# A helical minibinder against flagellar FliJ

The binder covered two helices of the flagellar protein FliJ and the loop connecting them. Leucine, methionine and valine side chains formed a hydrophobic strip along this surface, bordered by polar residues and arginines. The 81-residue minibinder faced it with two helices of its own.

Target sequence: MKAKLKAVGKLQQMEEKQRDRVGQQLDAMRQRHNHLSTQLQQLSALKGHAGQSALSSPSLNSAALMNFNRVDQMLQRMLRHHEQEQAVMQAECASVQKTLEHKHARVQGLEKVLERWRTKQNYEKAKKEQKLIEDIINSRVKRKTL

Starting binder sequence: MSEKEKAKEEALNDIAAMVKLLRLMVKFAKEQGYRWMLEELFSPLIDYRRQIAEKYGDDPDFNPLLEEIDEILRDLVEALS

Folding the sequences together gives this model.
Amino acid sequence: MKAKLKAVGKLQQMEEKQRDRVGQQLDAMRQRHNHLSTQLQQLSALKGHAGQSALSSPSLNSAALMNFNRVDQMLQRMLRHHEQEQAVMQAECASVQKTLEHKHARVQGLEKVLERWRTKQNYEKAKKEQKLIEDIINSRVKRKTL
Amino acid sequence: MSEKEKAKEEALNDIAAMVKLLRLMVKFAKEQGYRWMLEELFSPLIDYRRQIAEKYGDDPDFNPLLEEIDEILRDLVEALS
């Protein structure tokens, strides 16, 4: 019993450490995803502003409008590529989150097993102590009747 | 404020917005490893610089914007070397 408690206790500590590392990985991935999403929103807003200003600006000629259209087309290509990359990252985040949920369930399962074994061990120890006390009392009672 | 000064301020703001967009596009392309985009950005940047210099090159208020474009071009050369 004691050797089993030590072995499972070590396993539970290892699984808890792995769970925490996966959690840190997921947090970092989510922070990066949020950063990239913010940058995409900034690029989209700047594209809208630049296009609007180019069409109404008295300071630029039709060659400048062609340059804005070229940059806009390249921005659309960048946005499409990045959206594909974000979809991949979102799928990876979902996979890591499933791994985290699985490791958390394993940690909880090991904790329940450890708690049941400790309770059983304490019960058997208390039962042995009560039997020892009863044997001492019975031995004294038999001695006195004689 | 005169209409000439208002038009110049609008030009400065419009060019600054486009330069900021181009800088962000280069930053994204570098971070994601999009060499194809870095290579394609040279021609638009060179053309834009030339157009600004032709129209506003005698006005020193546009020199910081031309310098920013030159910085972006240097970043592109470094990233592709």

All structures and binding effects described here came from computation, not measurement.

## Trial 1: E40→W and K55→V

On binder helix 2, E40 formed a salt bridge with target R77, and K55 hydrogen-bonded to the backbone of target S59. Substituting both was computed to be unfavorable. The variant could not be placed reliably on FliJ. Losing polar anchors was a plausible cause, but neither substitution was tested alone.

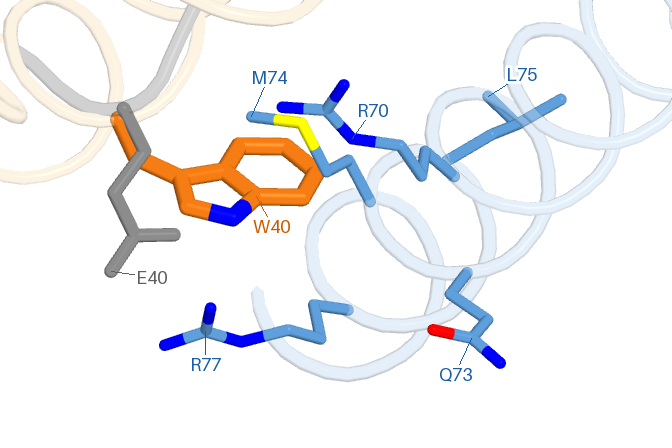
E40→W laid onto the earlier pose near target R70, M74 and R77, with the old side chain gray, the new one orange and target residues blue. Throughout, dashed lines are the polar contacts of just the one model drawn; some don't hold up in repeat predictions, and the text doesn't count them.

## Trial 2: M37→R

Binder M37, on helix 2, rested against target M78. With arginine there, predicted affinity was about the same, and the starting design stayed. R37 lay near the like charge of target R77, while binder Q32 gained contact with target H82 and binder M18 lost target V71. Gains and losses may have cancelled.

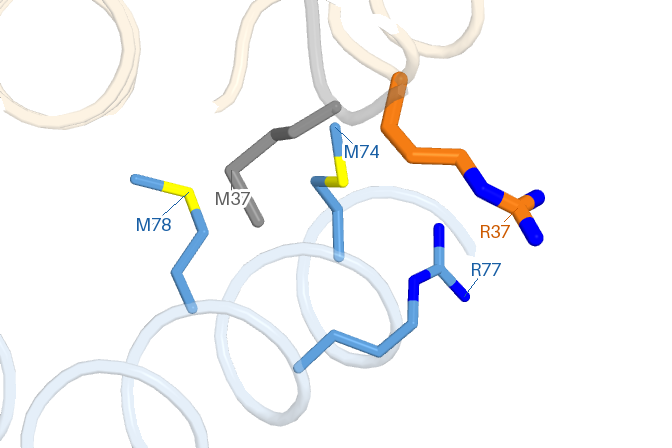
M37→R beside target M74, R77 and M78.

## Trial 3: K20→W

K20, on binder helix 1, only grazed target L46. The tryptophan variant ranked level with the start and was not kept. W20 did settle against L46, but contact at the interface's edge apparently added little.

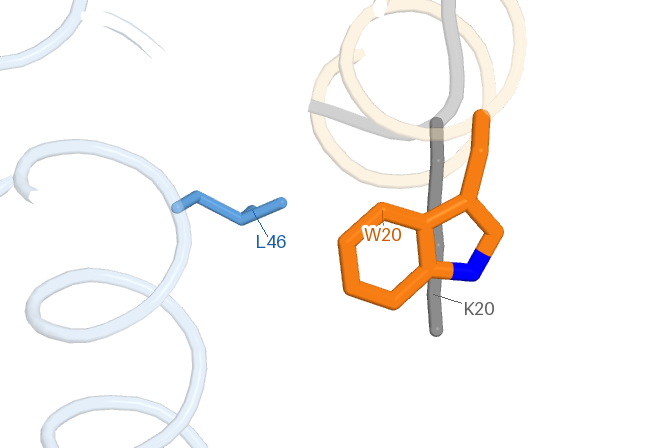
K20→W beside target L46.

## Trial 4: F28→T and E40→L

F28, on binder helix 1, lay against target Q39, L43 and M78, while binder E40 paired with target R77. The double substitution ranked worse, and its binding arrangement was uncertain. Reduced hydrophobic contact, the missing salt bridge, or both could have been responsible.

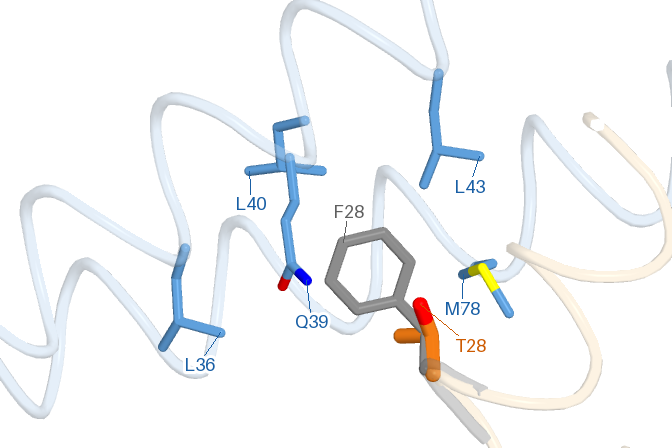
F28→T laid onto the earlier pose near target Q39, L43 and M78.

## Trial 5: L22→M and S43→D

Binder L22, on helix 1, touched target V71, and binder S43, on helix 2, hydrogen-bonded to target R70. Predicted affinity hardly moved, and neither substitution was retained. Methionine preserved the V71 contact, as suited a similar hydrophobic residue. Aspartate only brushed R70 despite its complementary charge.

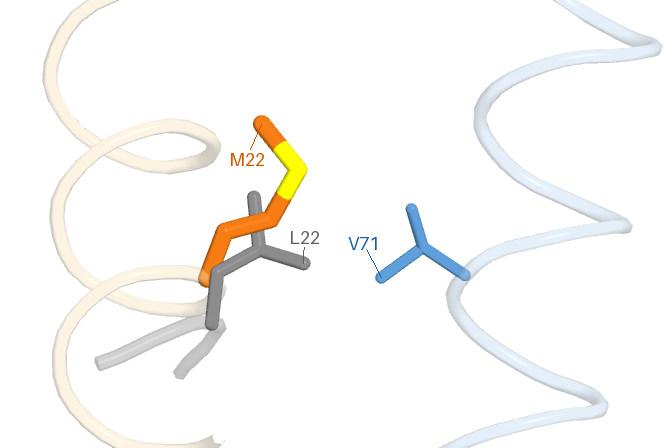
L22→M beside target V71.

## Trial 6: L21→D

L21, on binder helix 1, sat against target L46 and L75. Aspartate lowered predicted affinity and left no dependable model of the complex. The likely reason was the cost of stripping water from a charged group to bury it among leucines.

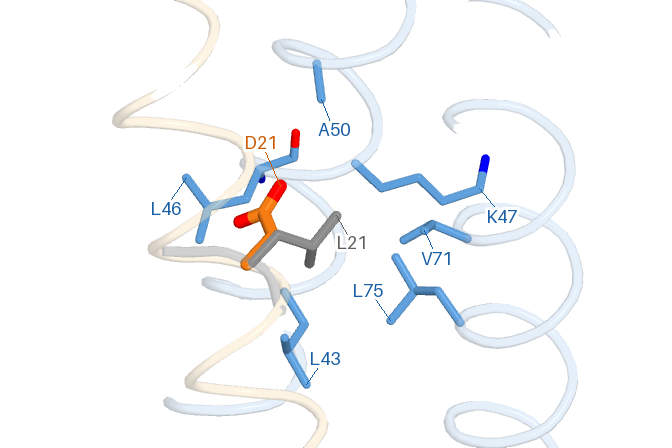
L21→D laid onto the earlier pose near target L46, V71 and L75.

## Trial 7: F28→V and Y48→S

Binder F28 contacted target Q39, L43 and M78, whereas Y48, on binder helix 2, only skimmed target N67 and F68. This pair ranked better and became the best design so far.

V28 kept phenylalanine's partners. Binder L24 reached target Q42, binder Y34 met target M78, and binder E31 hydrogen-bonded to target H35, although binder S43 lost its bond to target R70. The smaller valine may have let its neighbors approach, but its effect was not separated from that of S48, which made only glancing contacts.

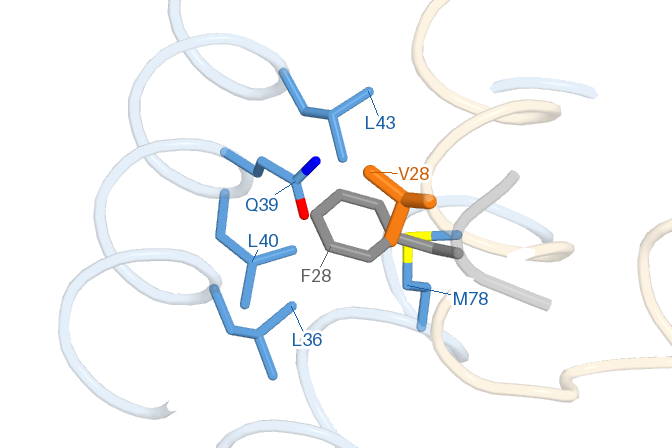
F28→V among target L36, Q39, L43 and M78.

## Trial 8: V28→H

Histidine replaced the binder's new V28, which touched target Q39, L43 and M78. The substitution was computed to be unfavorable, so valine stayed. Of those partners, H28 kept only L43, and binder E31 lost its bond to target H35. Although other contacts formed, a bulkier, polar ring probably fitted this site less well.

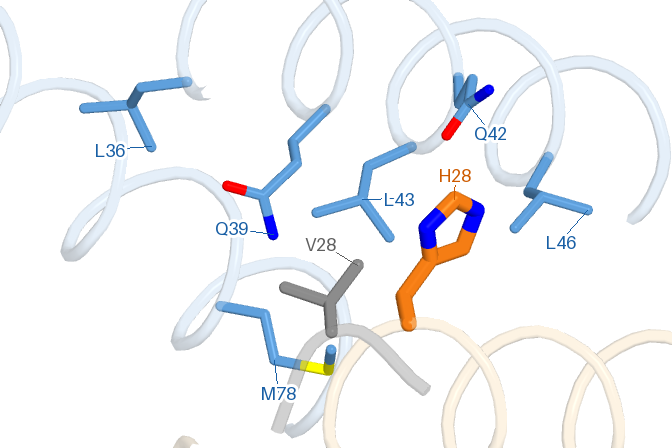
V28→H among target Q39, L43 and M78.

## Trial 9: E10→N and K55→S

E10, on binder helix 1, lightly touched target S57 and L60, and binder K55 now only grazed target N61. The ranking was essentially unchanged, and the pair was dropped. N10 brushed target S57, and S55 had no lasting partner, suggesting that neither position contributed much here.

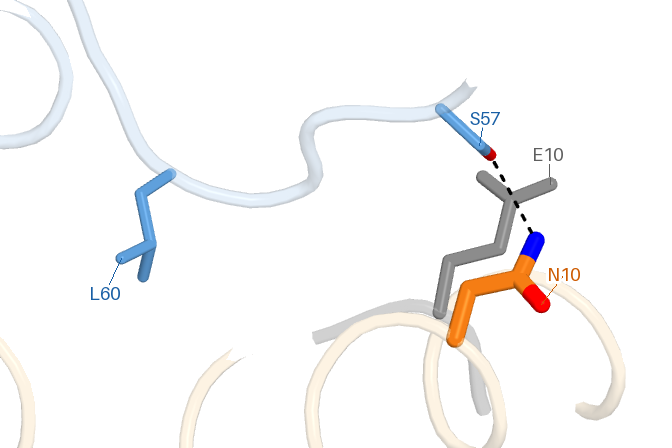
E10→N near target S57 and L60.

## Trial 10: P44→F

P44, within binder helix 2, contacted target M66 and R70. Predicted affinity was higher with phenylalanine, making this the best design so far. F44 kept both partners and extended to target V71 and M74, while binder D14 gained a hydrogen bond to target S62. The ring probably covered more of the hydrophobic strip. Removing proline, which cannot donate a backbone hydrogen bond, may also have steadied the helix.

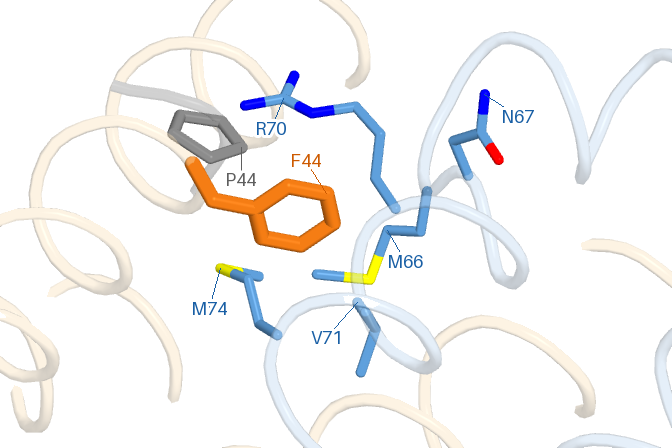
P44→F beside target M66, R70, V71 and M74.

## Trial 11: L21→I

Binder L21 now lay against target L46, K47 and V71. Its isomer isoleucine ranked about equally and was not adopted. I21 made only light contacts, but gains elsewhere, including a hydrogen bond from binder Q32 to target Q39, may have compensated. Unlike aspartate, isoleucine kept the position nonpolar.

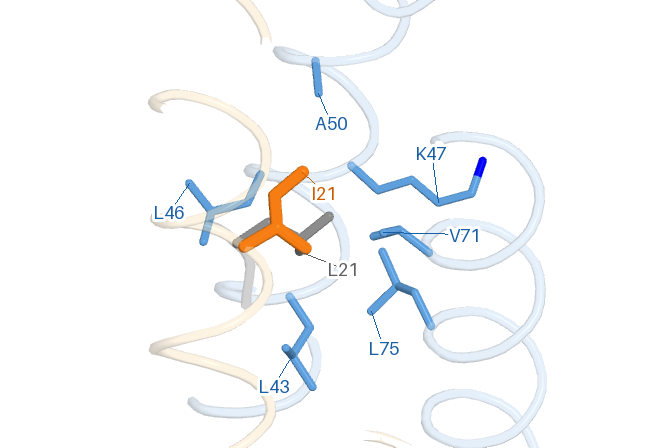
L21→I among target L46, K47, V71 and L75.

## Trial 12: D14→L and S48→Y

D14, on binder helix 1, hydrogen-bonded to target S53, S57 and S62, and binder S48 touched target M66. Together the substitutions were computed to be favorable, and both entered the best design so far.

L14 nestled against target S53, A54 and L60. The restored Y48 met target N67, as did binder M18 and F44, while contacts with target M66 were lost. Nonpolar packing may have outweighed hydrogen bonds that water could also supply, but the credit belonged to the pair.

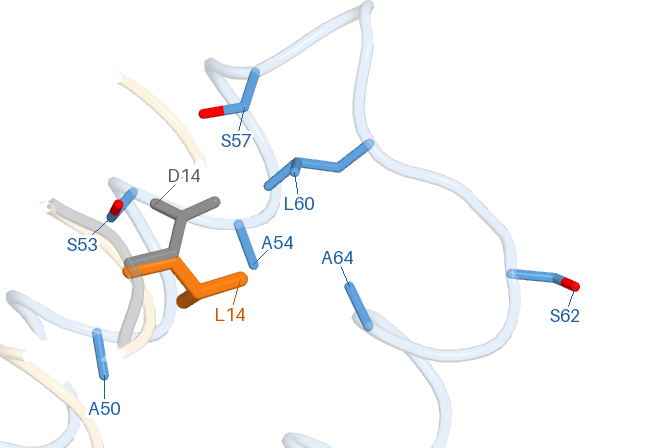
D14→L near target S53, A54, S57, L60 and S62.

## Trial 13: E10→Y and W36→Y

Binder E10 touched target S57 and hydrogen-bonded to target S59. W36, on binder helix 2, lay across target R77, M78 and H81. Two tyrosines left predicted affinity similar and were not kept. Y10 bonded to the backbone of target A54 and contacted target S56, S57 and P58, whereas Y36 found no steady partner. One change may have offset the other.

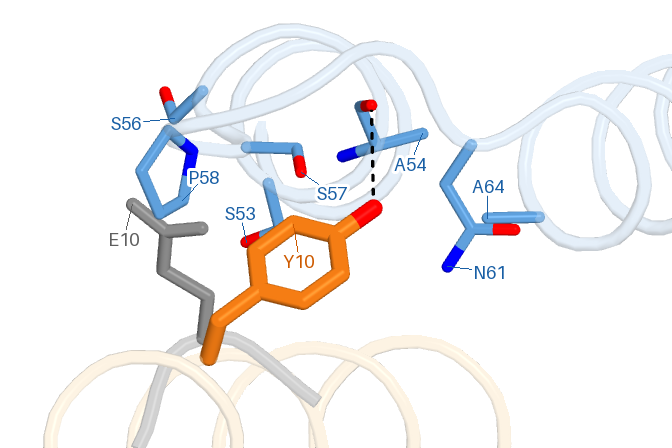
E10→Y near target A54, S56, S57 and P58.

## Trial 14: L14→F and W36→D

Binder L14 contacted target S53, A54 and L60, and binder W36 covered target R77, M78 and H81. This variant ranked alongside the best design so far without replacing it. F14 reached target A64 and F68, while D36 made no sustained contact. Either the larger ring compensated, or W36 mattered less than its contacts suggested.

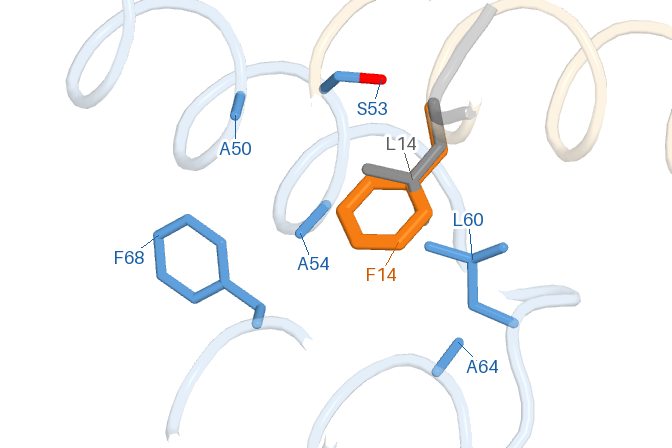
L14→F among target A54, L60, A64 and F68.

## Trial 15: Q51→F

Q51, on binder helix 2, hydrogen-bonded to target N67. Phenylalanine was computed to be neutral, so glutamine remained. F51 leaned on target A63 instead, apparently an even exchange of polar for nonpolar contact.

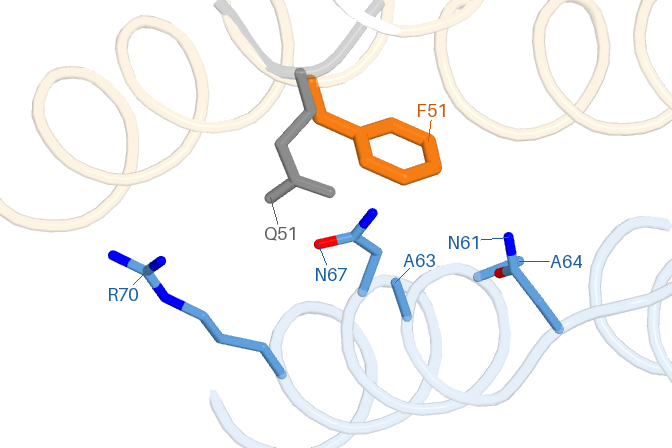
Q51→F near target A63 and N67.

## Trial 16: E10→Q and A11→G

On binder helix 1, E10 engaged target S57 and S59, and A11 grazed target L60. No clear change in predicted affinity followed, and neither substitution was carried forward. Q10 kept both partners and added a bond to the backbone of target S56, while G11 lost contact. Such loop contacts may have been worth little.

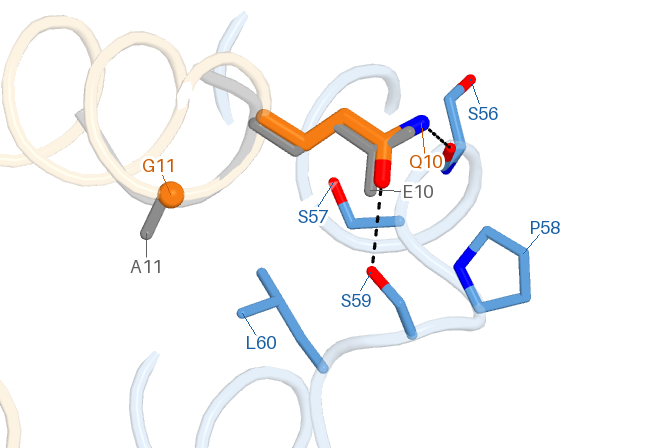
E10→Q and A11→G near target S56, S57, S59 and L60.

## What the predictions favored

The overall best design came from trial 12. It ranked far better than the start, had a confidently predicted interface, and carried the net substitutions D14→L, F28→V and P44→F.

Final binder sequence: MSEKEKAKEEALNLIAAMVKLLRLMVKVAKEQGYRWMLEELFSFLIDYRRQIAEKYGDDPDFNPLLEEIDEILRDLVEALS

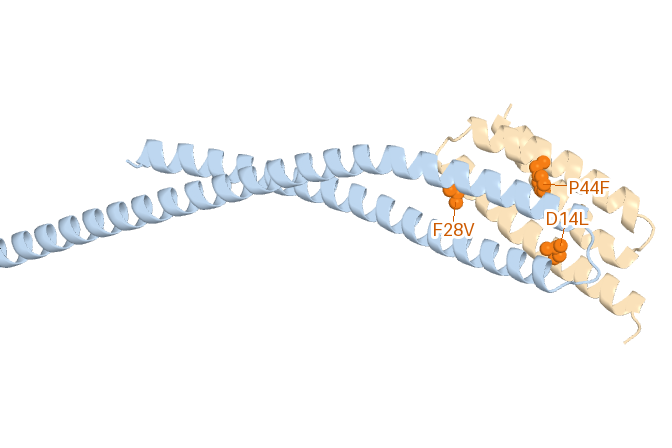
The final complex, with the target pale blue, the binder pale orange and side chains that differ from the start as orange spheres.

The predictions favored hydrophobic cover of target L43, L46, V71, M74, L75 and M78, supplied largely by binder M18, L21, L24, M25 and F44. Phenylalanine at binder position 44 was the only improvement isolated on its own. Compact valine at 28 and nonpolar leucine at 14 were favored within paired substitutions. Along the border, the best design used acidic E40 and D47 to pair with target R77 and R70.

The predictions argued against aspartate at binder position 21 and histidine at 28. Both variants lacking E40 also ranked worse, though each carried a second substitution. Binder positions 10, 20, 36, 37 and 51 tolerated the changes tried, and new contacts there did not raise predicted affinity.